Designing a minibinder against the addiction module toxin RelE

Target sequence: MRVISKKKLKDFWRVHPDAEQQLRAWYTKTKYAQWTTPTDVKADYRNASFIANNRVIFNIKGNNYRLVAAINYSFSVVYIRFVGTHKEYDQIDVSTV

Starting binder: DEELSDIEEEMREFSEVRREMQAKMMRMLLAIERASGESAERRMEAYEKLTSQMYEMMTAAMRDLRRDEEESEAEEGQ

Folding the sequences together gives this model.
């Protein structure tokens, strides 16, 4: 997939160093993934949640961190909209972030 | 400089998306021109949906990438 942007992940793990290893793993796996449907994403990430506006919520390091991406399957784009703690996640509107 | 290289690669990949989208839009417009009645209406709706969704995402993502580049360059200059 074409992932936008790695810098959002790097900026986050500079503040949350314990997230780095799993965010790097997510980035690498997503970068080389060929997801054409939500079923393909679910096969790789069983705990992913699918919501309105083509958004997918990934759990990072158990329930500690959330990553929200807008995915376009036709053009193989994964646009990272949010990465944060579960507390920060509770304060956002996922469908509009 | 590794961060700038990553950003530049992402900008290149997104330029490819823009070209692929433009090509798909062209094919959809040609298909609308050859269609009639209900088929033309369905194709026009699909075209409008694609253009609306992609335009918003493309504009937002390019803005983010330009900001990332500017920030990364400023950090290197220090």

Every structure and effect on binding described here is a computer prediction, not a measurement.

1. What does M57I, in the binder's second helix, do? The design ranks worse than the starting binder, which remains the running best. Met57 lies against the target's Asn72, Val77 and Tyr79, whereas Ile57 only grazes Tyr79. The shorter, branched side chain probably lacks the reach in this pose.

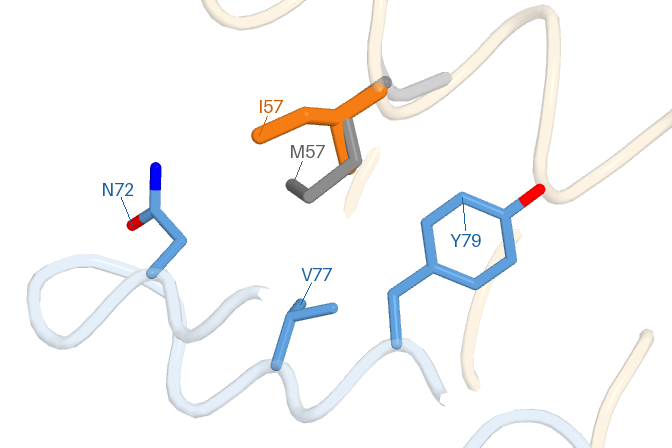
M57I near the target's Asn72, Val77 and Tyr79, with the old side chain gray, the new one orange and target residues blue. These views use one predicted model apiece and draw its polar contacts as dashes; the text follows the consensus of the predictions, so the two can differ.

2. How does F14Y+A60M+D68M fare? Predicted binding is far weaker. Tyr14 adds a hydrogen bond to the target's Tyr79 and Met60 reaches Arg81, but Met68 cannot keep Asp68's hydrogen bond to Ser5. The binder also shifts, losing its links to the target's Lys6. No single mutation can be blamed.

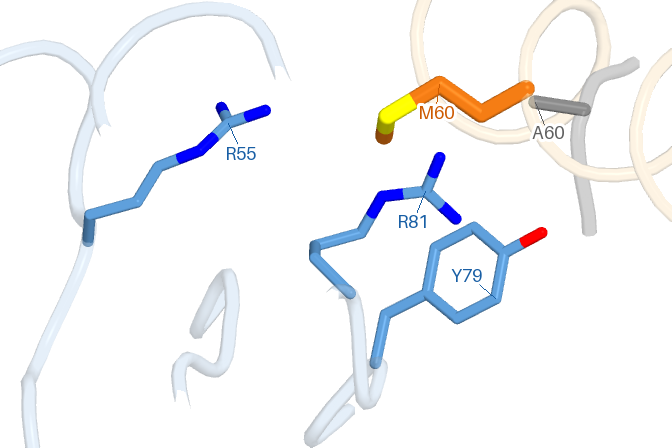
A60M with the target's Arg55, Tyr79 and Arg81.

3. What happens with E3Q, near the start of the first helix? The ranking hardly moves, and the mutation is not kept. Neutral Gln3 still rests against the target's Lys7 but gives up Glu3's salt bridges to Lys10 and Arg14, which apparently contribute little.

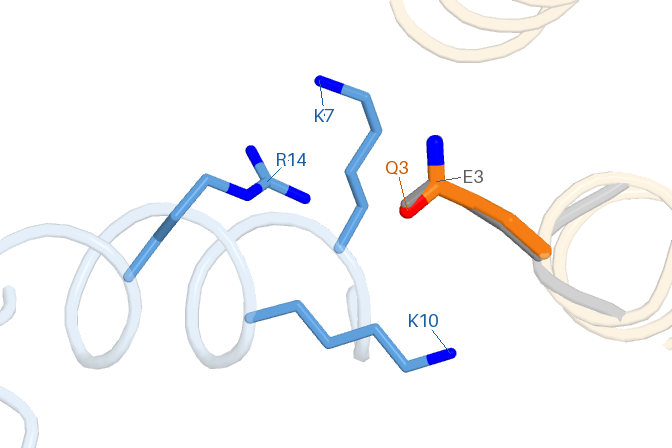
E3Q with the target's Lys7, Lys10 and Arg14.

4. And E10M, further along that helix? The modelled interaction gets much weaker. Glu10 touches the target's Ser5 and hydrogen-bonds to the backbone of Lys6. Met10 keeps only the Ser5 contact, and the pose shifts. The carboxylate may be an anchor that a nonpolar side chain cannot replace.

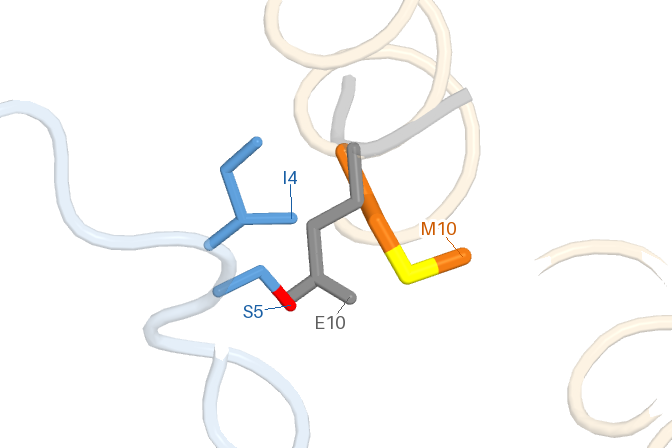
E10M by the target's Ile4 and Ser5, with the old binder laid onto the new pose.

5. What about E10R? This design ranks far worse, and its placement is too uncertain to read contacts from. Arginine plausibly suffers because it cannot accept Glu10's hydrogen bond and brings positive charge toward the target's Lys6 and Lys7.

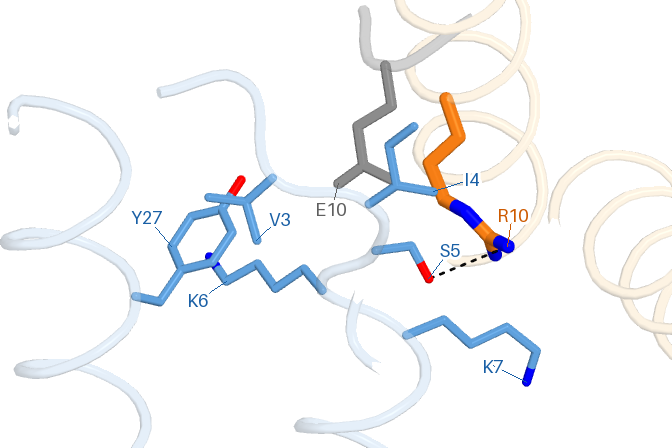
E10R with target residues including Ser5, Lys6 and Lys7.

6. How does M21L, in the first helix, compare? It is predicted to bind better and becomes the running best. Both side chains sit against the target's Phe75, so the contacts do not explain the gain. Leucine, being less flexible, may fit the ring at a lower entropic cost.

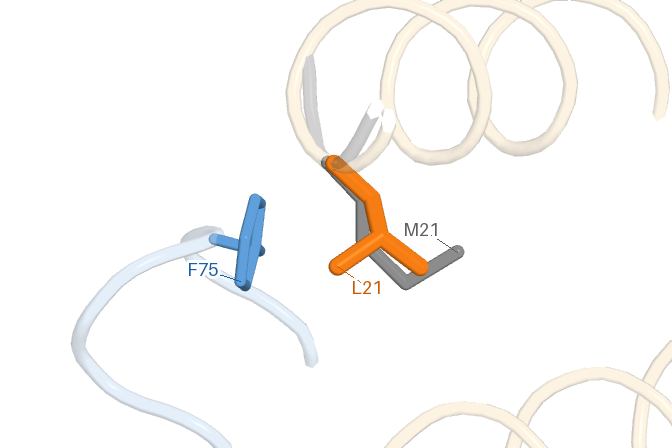
M21L beside the target's Phe75.

7. What does adding E20M+M57I+A61M do? The modelled interaction gets stronger, and all three mutations join Leu21 in the running best. Met20 trades a salt bridge with the target's Arg2 for packing against it, and still touches Phe75. Ile57 keeps Asn72 but loses Ala70 and Val77. Met61 contacts Ile4 and Tyr79, as alanine did, and adds a backbone hydrogen bond with Tyr79. The pose shifts, leaving the binder's Glu10 hydrogen-bonded to Ser5 instead of Lys6. Since M57I ranked worse alone, its companions or the new setting probably offset it.

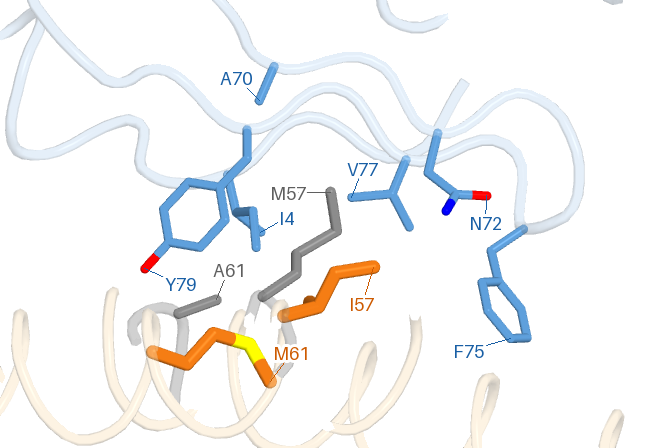
M57I and A61M among the target's Ile4, Asn72, Val77 and Tyr79.

8. What is the effect of E2R, at the binder's tip? Predicted binding is essentially unchanged, so the running best stands. Glu2 forms a salt bridge with the target's Arg14, while the new arginine has no lasting partner. This peripheral pairing seems dispensable.

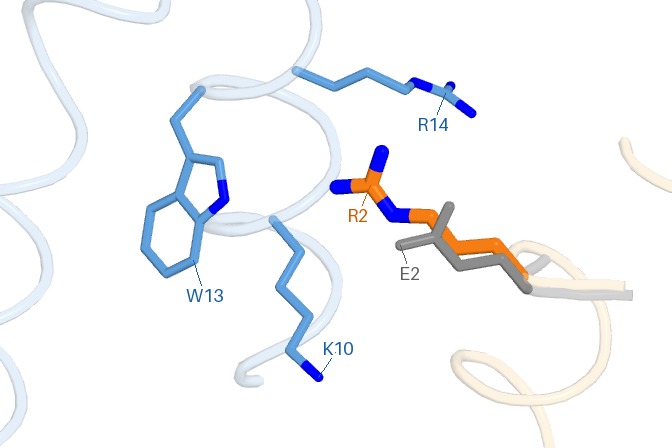
E2R with the target's Lys10, Trp13 and Arg14.

9. Does K24R, in the first helix, change anything? The design ranks about level and is not carried forward. Like lysine, Arg24 hydrogen-bonds to the backbone of the target's Ser74 and lies against Phe75. Either long, basic side chain appears to serve.

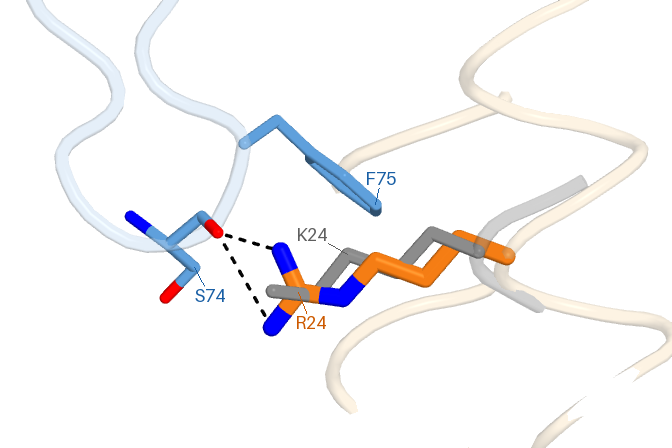
K24R with the target's Ser74 and Phe75.

10. Where does E10M+M25I+A46Y land? It ranks far worse than the running best. Met10 still touches the target's Ser5 and Lys7 but loses the hydrogen bond to Ser5. Ile25 largely withdraws from Phe75, and Tyr46 only brushes Ser74, where alanine had no stable contact. E10M is the likeliest cause, given its earlier result alone, though the others may contribute.

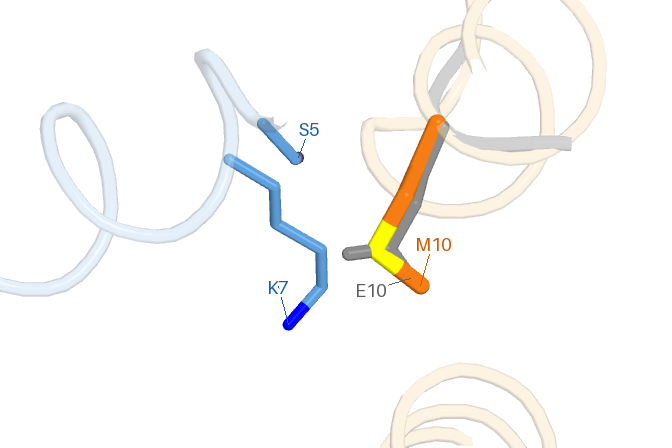
E10M with the target's Ser5 and Lys7.

11. What does E10P do? Predicted binding becomes much weaker. Pro10 keeps the target's Lys7 but loses Ser5. The binder's Glu13 moves from the Lys6 backbone to Ser5, and Phe14 loses Ile4. Proline removes the carboxylate, as every replacement here has, and probably distorts the helix too.

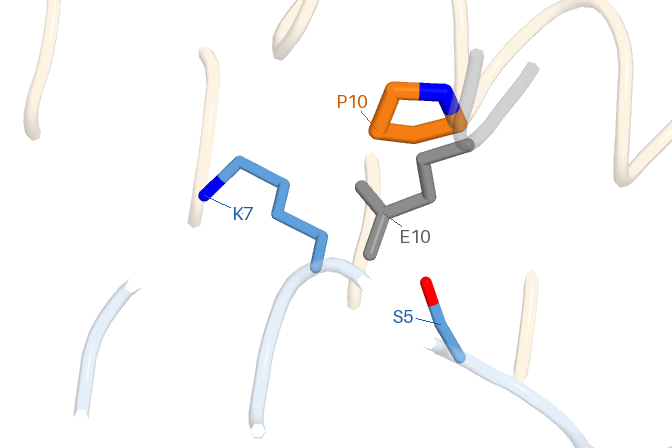
E10P with the target's Ser5 and Lys7.

12. How does Q53D+M54Y+D64E, all in the second helix, fare? The modelled interaction is far weaker. Asp53 preserves a hydrogen bond to the target's Asn72, and Tyr54 stays against Phe75. Glu64 retains Tyr79 and Arg81 and adds a salt bridge to Lys8. However, the binder's Ile57 loses Asn72, and Asp68 ends up near the target's like-charged Asp11. These changes hardly account for so large a drop, and the culprit is unclear.

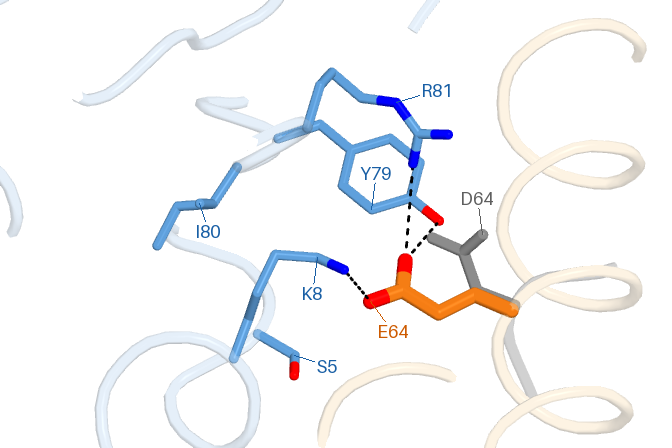
D64E with the target's Lys8, Tyr79 and Arg81.

13. And M20D+K49R+D64E? This design is predicted to bind worse. Asp20 forms a salt bridge with the target's Arg2 but gives up methionine's packing on Arg2 and Phe75. Position 49 has no steady partner before or after. Glu64 again reaches Lys8, while the binder's Glu10 loses Lys7. The mutations cannot be separated, but extra salt bridges do not guarantee a better prediction.

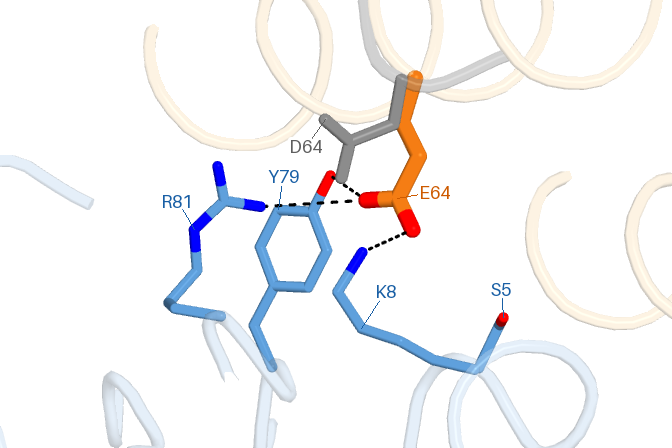
D64E with the target's Ser5, Lys8, Tyr79 and Arg81.

14. What follows from E13H, in the first helix? The design ranks much worse. Glu13 hydrogen-bonds to the backbone of the target's Lys6, whereas His13 lies against Arg2 and Ile4. The pose shifts, and the binder's Asp6 loses Lys7 and Arg14. Glu13 may be a second anchor holding this helix in place.

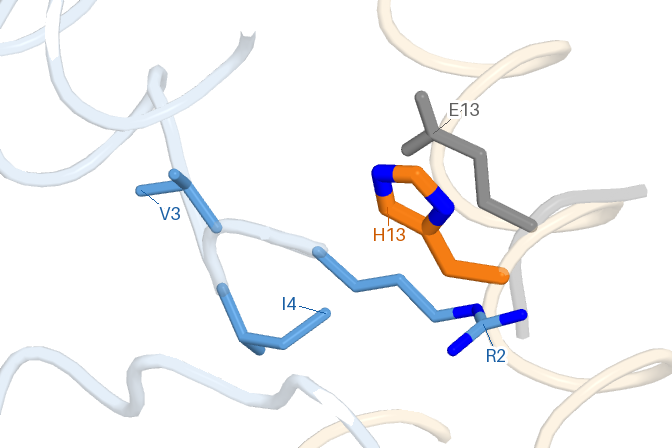
E13H by the target's Arg2, Val3 and Ile4, with the old binder laid onto the new pose.

15. How does E2D+E10Q+Q53L compare? Predicted binding is far weaker. Asp2 scarcely reaches the target's Arg14, and Leu53 exchanges a hydrogen bond with Asn72 for contact with Phe75. Gln10 still touches Ser5 but loses both its hydrogen bond and the Lys7 contact. Although E10Q is not tested alone, the result fits a need for negative charge at position 10.

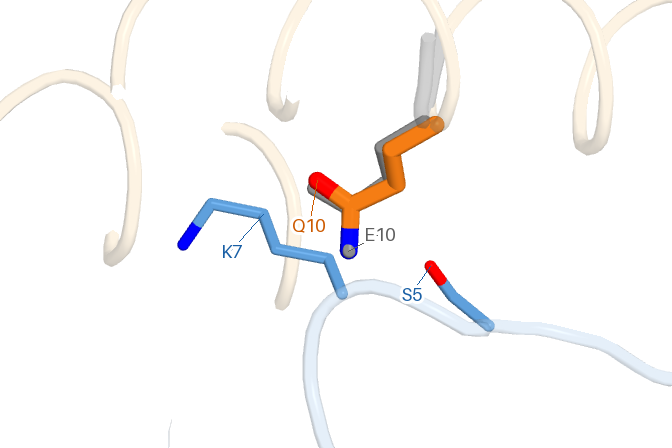
E10Q with the target's Ser5 and Lys7.

16. What about E2R+F14Y+M20E? The modelled interaction stays about as strong, and the running best is retained. The new arginine lies against the target's Arg14 despite their like charges. Tyr14 keeps Ile4 and Ser5 but loses Tyr79. Glu20 regains its salt bridge to the target's Arg2 and leaves Phe75, while the binder's Glu16 and Asp64 also gain salt bridges. Unless these effects cancel, neither Phe14 nor Met20 is essential.

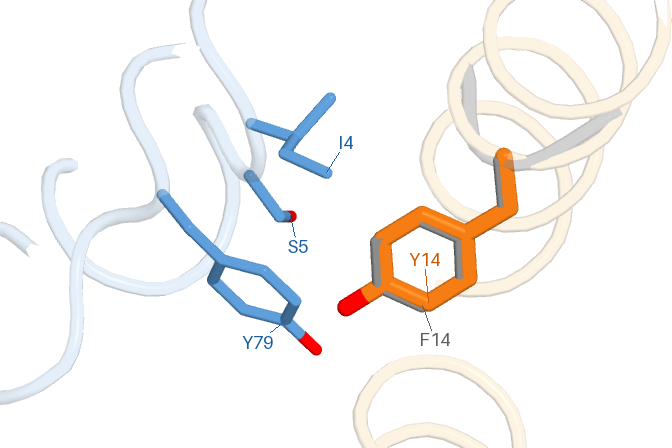
F14Y with the target's Ile4, Ser5 and Tyr79.

17. What does E2D do alone? It ranks about the same and is not kept. The shorter Asp2 loses the salt bridge to the target's Arg14, with as little effect as E2R. This suggests that the large drop in design 15 came from E10Q, Q53L or both.

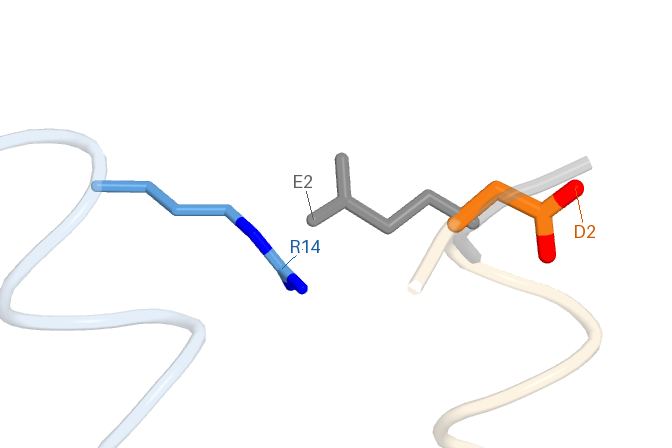
E2D with the target's Arg14.

The best design overall is design 7, carrying E20M+M21L+M57I+A61M. It ranks better than the starting binder and has a confidently predicted interface.

Final sequence: DEELSDIEEEMREFSEVRRMLQAKMMRMLLAIERASGESAERRMEAYEKLTSQMYEIMTAMMRDLRRDEEESEAEEGQ

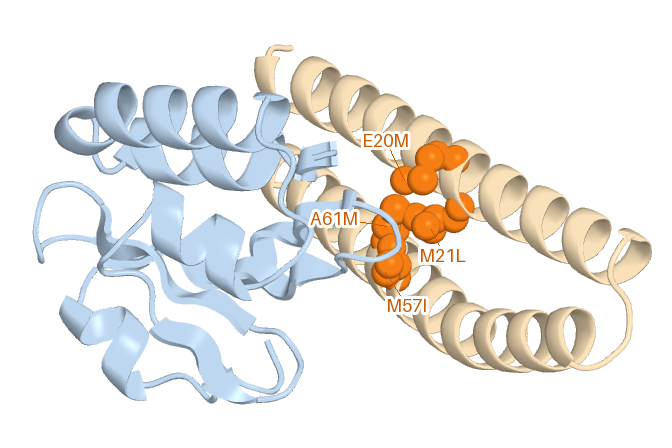
The whole final complex, with the target pale blue, the binder pale orange and the side chains that differ from the start as orange spheres.

The predictions favor glutamates at binder positions 10 and 13, hydrogen-bonding to the target's Ser5 and the Lys6 backbone. They also favor mostly nonpolar side chains around the target's Phe75, with leucine at 21, supported by Met25, Leu50 and Met54, and lysine or arginine at 24. An aromatic residue at 14 covers the target's Ile4 together with Met61, which also meets Tyr79, though the benefit of Met61 is seen only in combination. Gln53 and Asp64 supply polar links to the target's Asn72, Tyr79 and Arg81, and every combination altering them ranks worse. Positions 2 and 3 appear tolerant, and 20 seems to accept methionine or glutamate. The predictions argue against replacing Glu10, putting histidine at 13, introducing Ile57 on its own, or counting on added salt bridges to improve a design.